The target is a Cupin type-2 domain-containing protein from bacteria.

Target sequence: MQTIRVEETEGEVFPAGRRSCILGGPRGLPVEQFAVGHSTLFPQGAIPEHAHSNEEVYVVLAGRGEMRVGNDVRQVAATTAIYIPSNVPHSLINDSDEDLVVMWMYAPGGVVGHWEDERGGRPA

Starting nanobody sequence: QLQLQESGPGLVKPSETLSLTCTVSGGSVLGSGHIWSWIRQPPGKGLEWIGHINPGGKAYYNPSLENRVTISVDTSKNQFSLKLSSVTAADTAVYYCARRPFRFGDGKFRDYRGQGTLVTVSS

Computed backbone of the complex, before any changes:
């Protein structure tokens, strides 16, 4: 049995005010067919809008925020699971004064490009 | 047209306070639906969030910096500022001020960013 703890994983604090890390897939746990990760959106932080061919699920573990999937905008809170279809633009904003904690998983696995765009300062 | 301009000393001694100001023109720091951010890019690394401040004056900070950082707004000068205390060489970076929406509304998610200013921490 292989395990990983979020607090022991090297995460990255992105310009939109969140910490994200990969728990399995490209690194971490040796997941081959999907990727799984964890994000803490600090108060009024965000996951900027992006899209990819992978279908994805977010699971809200703590807090609340505003989720956009395509043109559908809703408030989401723990313990909501959110389905994101392939190639549909999506984003999440923590419009509260507490942390918003999400796990996310997408398939097929591998690296998606929006983190590199964000690191390089390109708009989401 | 919204414009953001960073200003402040480009050289800061270790243990001192880094102090930068962002001057906003073509818009107001009191504008609703937006937040005002400081971000930085250390040499050879990606952009890092320092913190942001909302129009109500409440600031939120990167937890790794929060004991050293203060962001404030001066509405009379249409400016917001960064103070980062007890600096070390690890704080050498290009510093940017930026505007970001904190609410989707009907508009596009659109960021504005200043040109950036290099701050070197050196003896």
């Amino acid at each position: 049995m292989q395990t990983i703890r979020v607090e022991e994983t090297e995460g990255e604090v992105f310009p939109a005010g969140r910490r994200s890390c990969i728990l399995g897939g490209p690194r971490g746990l040796p997941v081959e067919q999907f990727a799984v990760g964890h994000s803490t959106l600090f108060p009024q932080g965000a996951i900027p809008e992006h899209a990819h061919s992978n279908e994805e699920v977010y699971v809200v573990l703590a807090g609340r925020g505003e989720m956009r999937v395509g043109n559908d905008v809703r408030q989401v809170a723990a313990t909501t699971a959110i389905y994101i279809p392939s190639n549909v633009p999506h984003s999440l904003i923590n419009d509260s004064d507490e942390d918003l904690v999400v796990m996310w998983m997408y398939a097929p696995g591998g690296v998606v490009g929006h983190w590199e765009d964000e690191r390089g300062g390109r708009p989401a | 047209q919204l414009q953001l301009q960073e200003s402040g000393p480009g050289l800061v001694k270790p243990s001192e306070t880094l102090s930068l100001t962002c001057t906003v023109s073509g818009g107001s720091v009191l504008g609703s639906g937006h937040i005002w951010s400081w971000i930085r890019q250390p040499p050879g690394k990606g952009l890092e969030w320092i913190g942001h401040i909302n129009p109500g004056g409440k600031a939120y900070y990167n937890p790794s910096l929060e004991n050293r950082v203060t962001i404030s707004v001066d509405t009379s000068k249409n400016q917001f500022s960064l103070k980062l205390s007890s600096v070390t060489a690890a704080d050498t970076a290009v510093y940017y001020c930026a505007r970001r929406p904190f609410r989707f509304g009907d508009g596009k998610f659109r960021d504005y960013r200043g040109q950036g200013t290099l701050v070197t921490v050196s003896s």

All structures and binding outcomes here are computed predictions, not experimental measurements.

Q: What does I35V, in the binder's CDR1, do to the starting design?

A: Predicted affinity increases greatly, and this design becomes the template, the best so far and the basis for further mutations. Both isoleucine and the smaller valine only graze target Gln44, so local contacts do not explain the gain. Elsewhere, binder Trp49 gains a backbone hydrogen bond with target Val13.

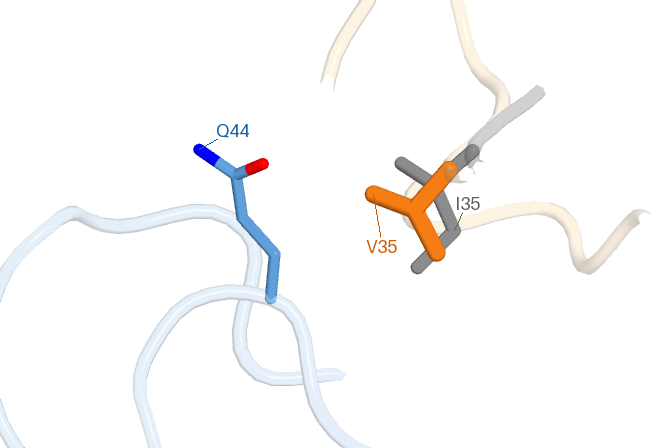
I35V beside target Gln44, with the old side chain gray, the new one orange and the target blue. Here and below, any dashes link polar atoms that lie close in one sampled model; the description keeps to bonds found in a majority of the models.

Q: How does N54D in CDR2 compare with the template?

A: It is a far poorer predicted binder. Binder Asn54 hydrogen-bonds to target Gln44, which aspartate hardly reaches. The binder also loses hydrogen bonds from Trp49 to target Val13 and from Tyr60 to target Asp97. The site may need the amide's hydrogen-bond donor, or may disfavor negative charge.

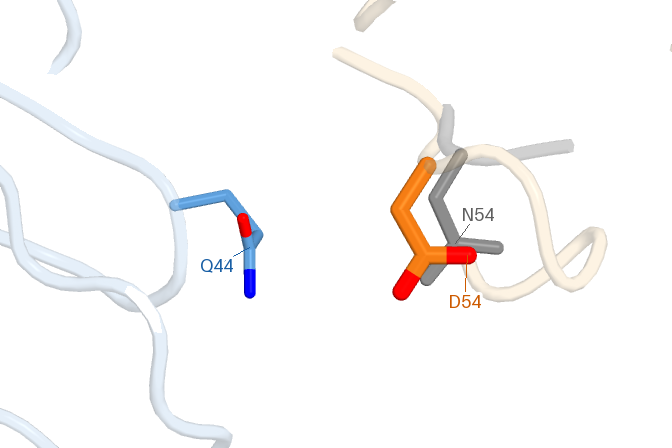
N54D beside target Gln44.

Q: What happens with N54Q+R100E, in CDR2 and CDR3?

A: Predicted affinity decreases sharply. In the template, binder Asn54 hydrogen-bonds to target Gln44, while Arg100 bonds to that residue's backbone and rests against target Ala16. The new design cannot be placed reliably, and the effects of the longer amide and the reversed charge cannot be separated.

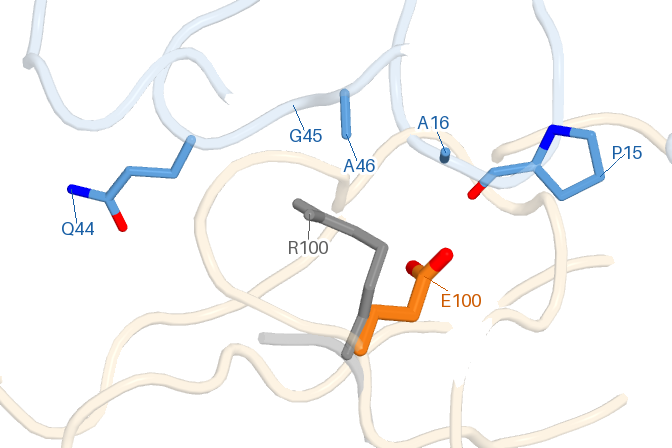
R100E overlaid on the template's pose, near target Ala16 and Gln44.

Q: Does R103N in CDR3 change anything?

A: Predicted affinity stays about level, and the template keeps Arg103. Its salt bridge with target Glu66 gives way to faint contacts with Glu66 and Ile93, suggesting that this charge pair contributes little overall.

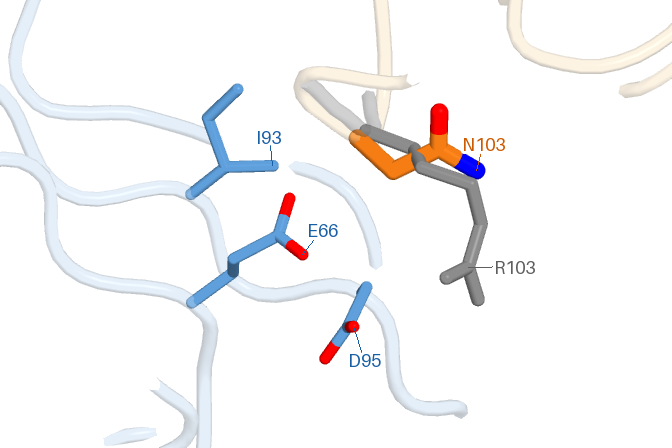
R103N with target Glu66, Ile93 and Asp95.

Q: How does H52L+G107Y, spanning CDR2 and CDR3, fare?

A: The pair is predicted to weaken binding severely. Binder His52 hydrogen-bonds to the backbone of target Pro43 and lies against Gln44, whereas binder Gly107 has no stable partner. Leucine's side chain cannot make that bond, but with two mutations and no dependable pose, the cause remains open.

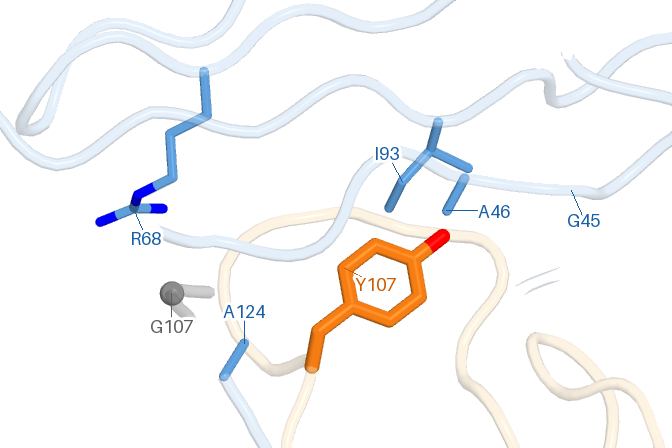
G107Y overlaid on the template's pose, near target Ala46, Arg68 and Ile93.

Q: What about G107V alone?

A: The design is about equal by the score and is not carried forward. Valine adds a light touch on target Glu49, and binder Phe104 gains contact with target Met67. There seems to be room for a small side chain, but little reward.

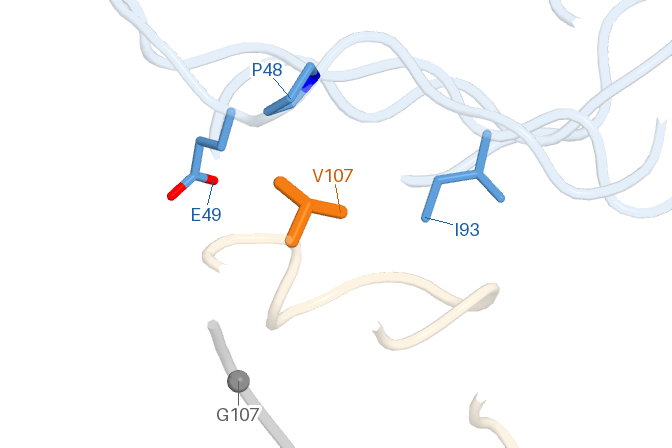
G107V near target Pro48, Glu49 and Ile93, with the old binder overlaid on the new pose.

Q: What is the effect of H52N in CDR2?

A: Predicted affinity decreases steeply. Asparagine hydrogen-bonds to the backbone of target Gln44 instead of Pro43, and the ring's packing against Gln44 disappears. Binder Trp49 and Asn62 also lose interactions with target Val13. A polar group alone apparently cannot replace histidine.

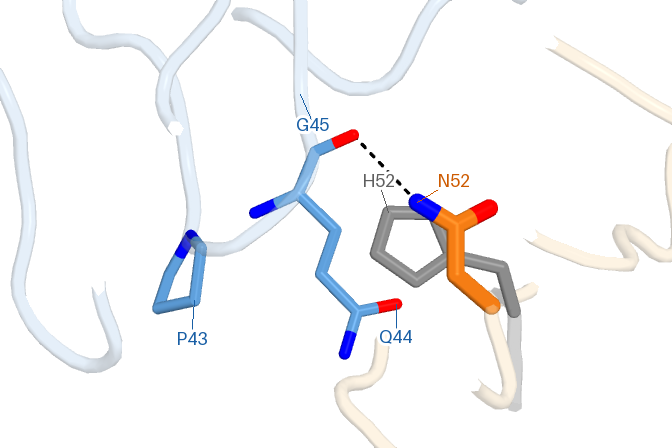
H52N with target Pro43, Gln44 and Gly45.

Q: And H52Y at the same position?

A: This design is far inferior by the score, so His52 stays. No trustworthy pose shows what replaces the contacts with target Pro43 and Gln44. Since neither a small amide nor a larger ring substitutes, histidine's size and bonding geometry probably matter together.

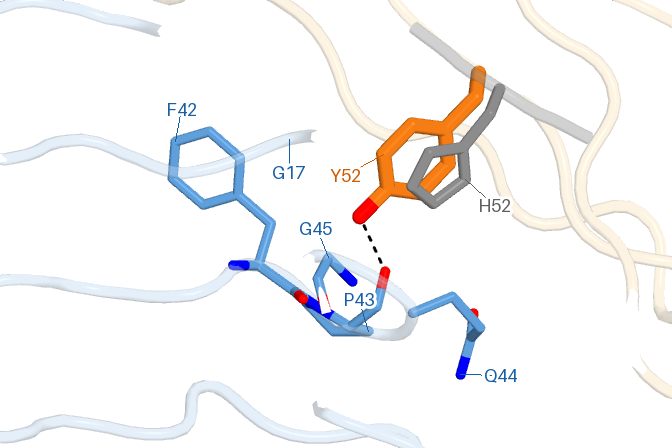
H52Y with target Phe42, Pro43 and Gln44.

Q: What follows from the CDR3 charge reversal R110E?

A: Predicted binding is essentially unchanged, and the template stands. Binder Arg110 only brushes target Ala124, and glutamate finds no lasting contact, consistent with a peripheral position where charge matters little.

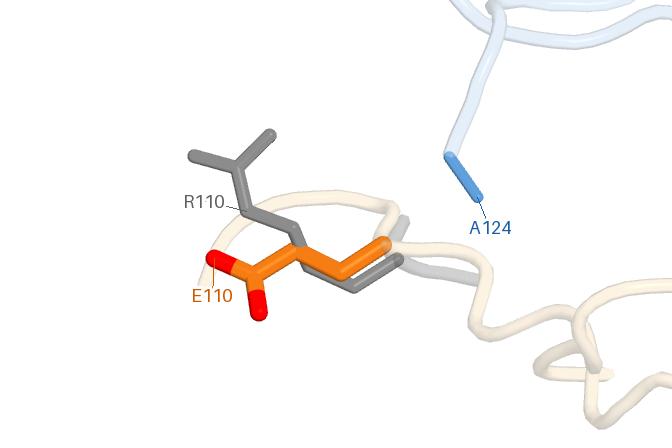
R110E near target Ala124.

Q: How does R100K, also in CDR3, compare?

A: It is a much poorer predicted binder. Lysine loses arginine's hydrogen bond to the backbone of target Gln44 and merely skims Pro15 and Ala16. The positive charge remains, so the flat guanidinium group, with its greater reach and several donors, is probably what suits this site.

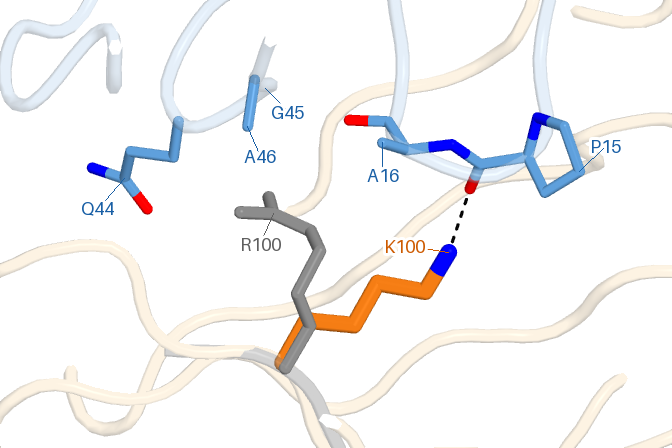
R100K with target Pro15, Ala16 and Gln44.

Q: What does F102L do in CDR3?

A: It is predicted to strengthen binding and joins I35V in the template. Phenylalanine lies against target Gln44, Ile93 and Asp95, while leucine keeps only Gln44. The reduced contact does not itself explain the gain, though a smaller side chain may let the loop settle better, and binder Phe104 now meets target Met67.

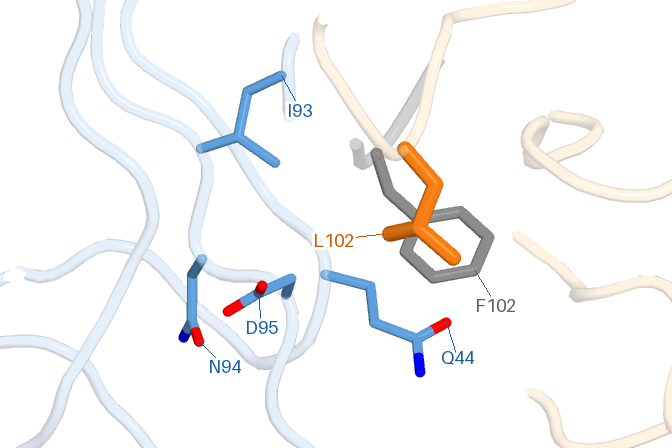
F102L with target Gln44, Ile93 and Asp95.

Q: Does H34Y in CDR1 make a difference?

A: Predicted affinity hardly moves, and His34 is retained. Neither residue holds a contact with the target, which probably explains the tolerance.

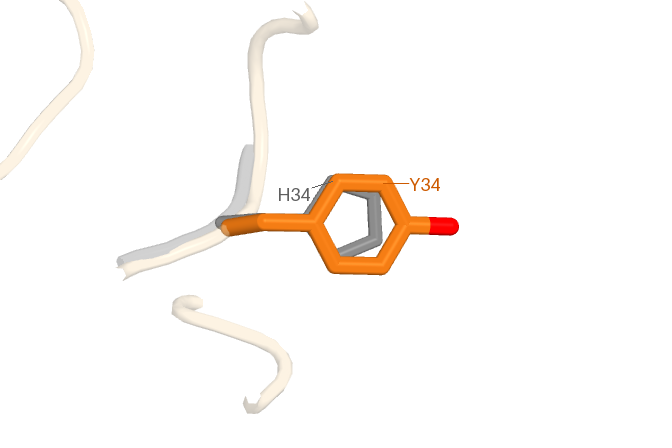
H34Y, with no target residue close enough to draw.

Q: How does the design with K108D in CDR3 fare?

A: It roughly matches the template by the score and is not adopted. Lysine's glancing contact with target Glu49 disappears. Binder Leu102 gains target Asp95, while binder Phe109 leaves target Ala46 and Ile93, changes that may offset each other.

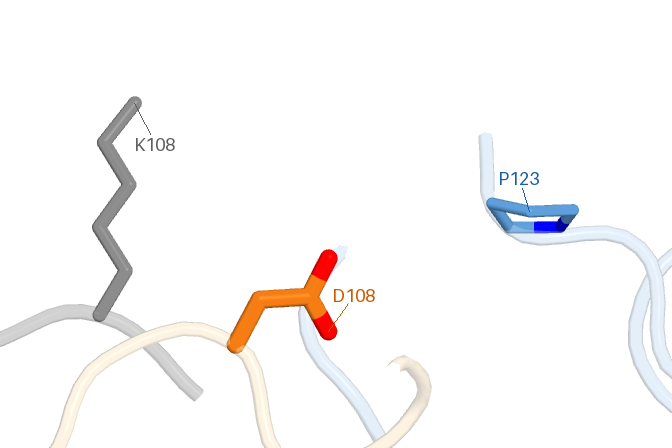
K108D near target Pro123, with the old binder overlaid on the new pose.

Q: What happens with F104P in CDR3?

A: Predicted affinity is about the same, and the template keeps Phe104. That residue makes a backbone hydrogen bond to target Glu66 and covers a strand surface including Met67, Arg68, Val73, Ser91 and Ile93. Proline retains only Ile93. Gains elsewhere, including a salt bridge from binder Arg103 to target Glu66, may compensate.

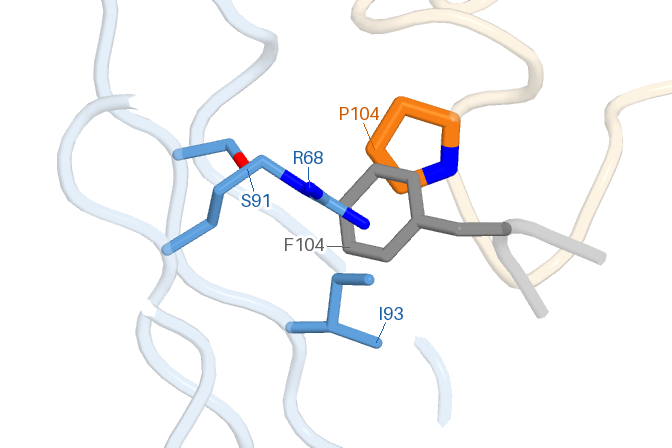
F104P near target Arg68, Ser91 and Ile93, with the old binder overlaid on the new pose.

Q: And F104W?

A: It is a comparable predicted binder, leaving the template unchanged. Tryptophan sits against target Pro48, Ser91 and Ile93, and its backbone hydrogen bond goes to Arg68 instead of Glu66. The salt bridge from binder Arg103 appears here too. This surface seems to accept quite different rings.

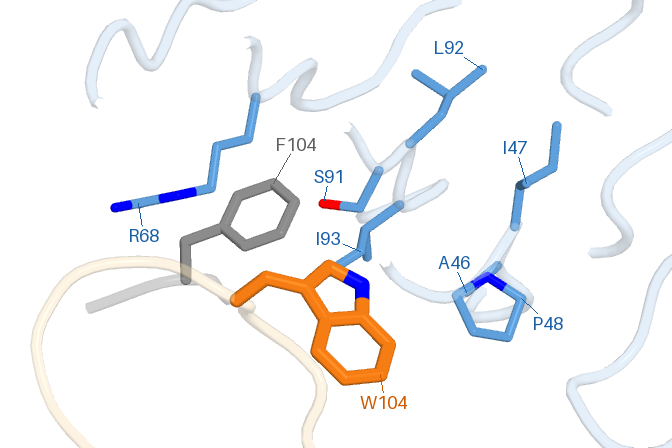
F104W with target Pro48, Arg68, Ser91 and Ile93.

Q: What comes of P55S+K108D, in CDR2 and CDR3?

A: Predicted affinity increases, and both mutations enter the template. Binder position 55 has no steady contact before or after, and position 108 shifts its light touch from target Glu49 to Pro48. Binder Val35 settles against target Gln44, and binder Phe109 moves from target Ala46 and Pro48 to Pro15 and Gly121, although Phe104 loses its bond to target Glu66. K108D alone changes little, so serine may help by freeing the backbone, but the gain could require both mutations.

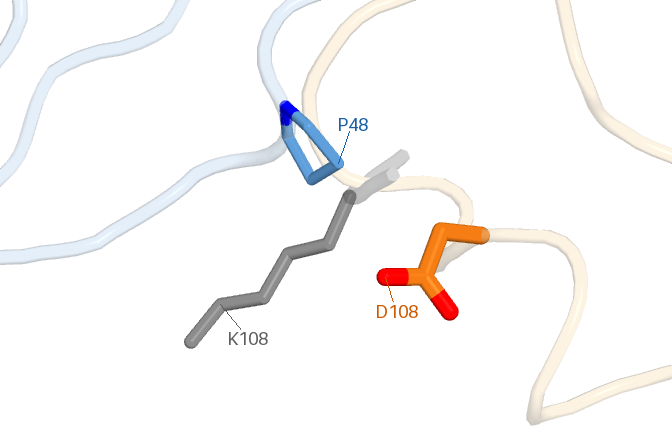
K108D near target Pro48, with the old binder overlaid on the new pose.

Q: How does L102Y in CDR3 compare with this template?

A: It is predicted to weaken binding, so Leu102 stays. Tyrosine keeps the contact with target Gln44 and adds Asp95. Binder Phe104 regains its bond to target Glu66 but leaves Met67, and binder Phe109 loses target Pro15 and Gly121. Leucine outperforms both phenylalanine and tyrosine, suggesting that an aromatic ring here suits the loop less well.

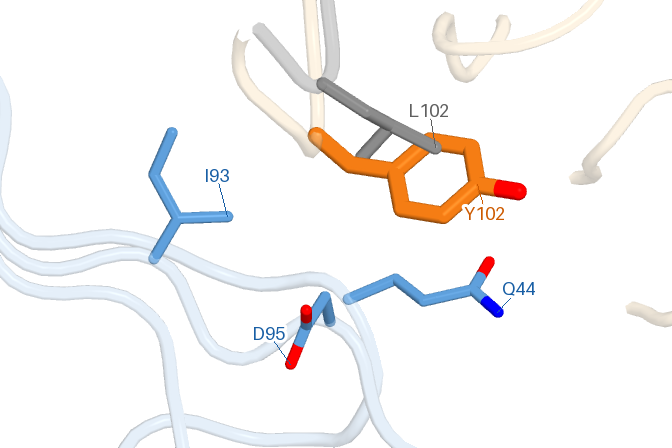
L102Y with target Gln44, Ile93 and Asp95.

The best design overall is I35V+P55S+F102L+K108D, a far better predicted binder than the start, with a confidently modelled interface.

Final sequence: QLQLQESGPGLVKPSETLSLTCTVSGGSVLGSGHVWSWIRQPPGKGLEWIGHINSGGKAYYNPSLENRVTISVDTSKNQFSLKLSSVTAADTAVYYCARRPLRFGDGDFRDYRGQGTLVTVSS

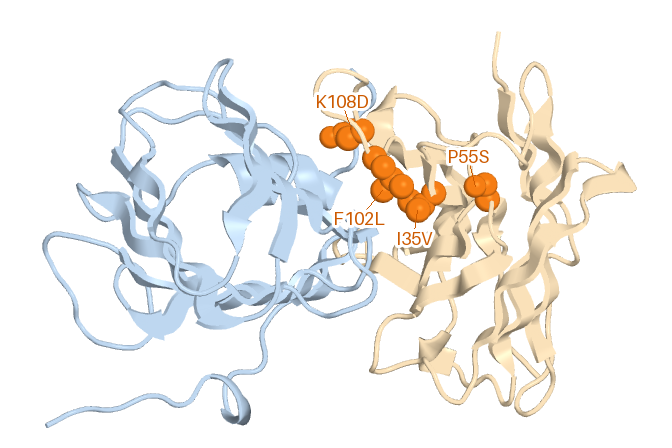
The final complex, with the target pale blue, the binder pale orange and the side chains that differ from the start as orange spheres.

The predictions favor a binder that makes precise hydrogen bonds around target Pro43 and Gln44, using histidine at 52, asparagine at 54 and arginine at 100. Beside these, they favor modest aliphatic side chains, Val35 and Leu102, and the pairing of Ser55 with Asp108.

The framework also carries much of the modelled interface, though no mutation tests it. Binder Ile39, Leu47 and Trp49 gather around target Pro15, while binder Leu47 and Arg113 hydrogen-bond to the target backbone at Arg119 and Gly121, respectively.

Binder positions 34, 103, 104, 107 and 110 tolerate the single mutations tried, without clear benefit. The predictions disfavor replacing His52, putting an acid at 54, exchanging Arg100 even for lysine, and placing an aromatic ring at 102, although such a ring touches more of the target.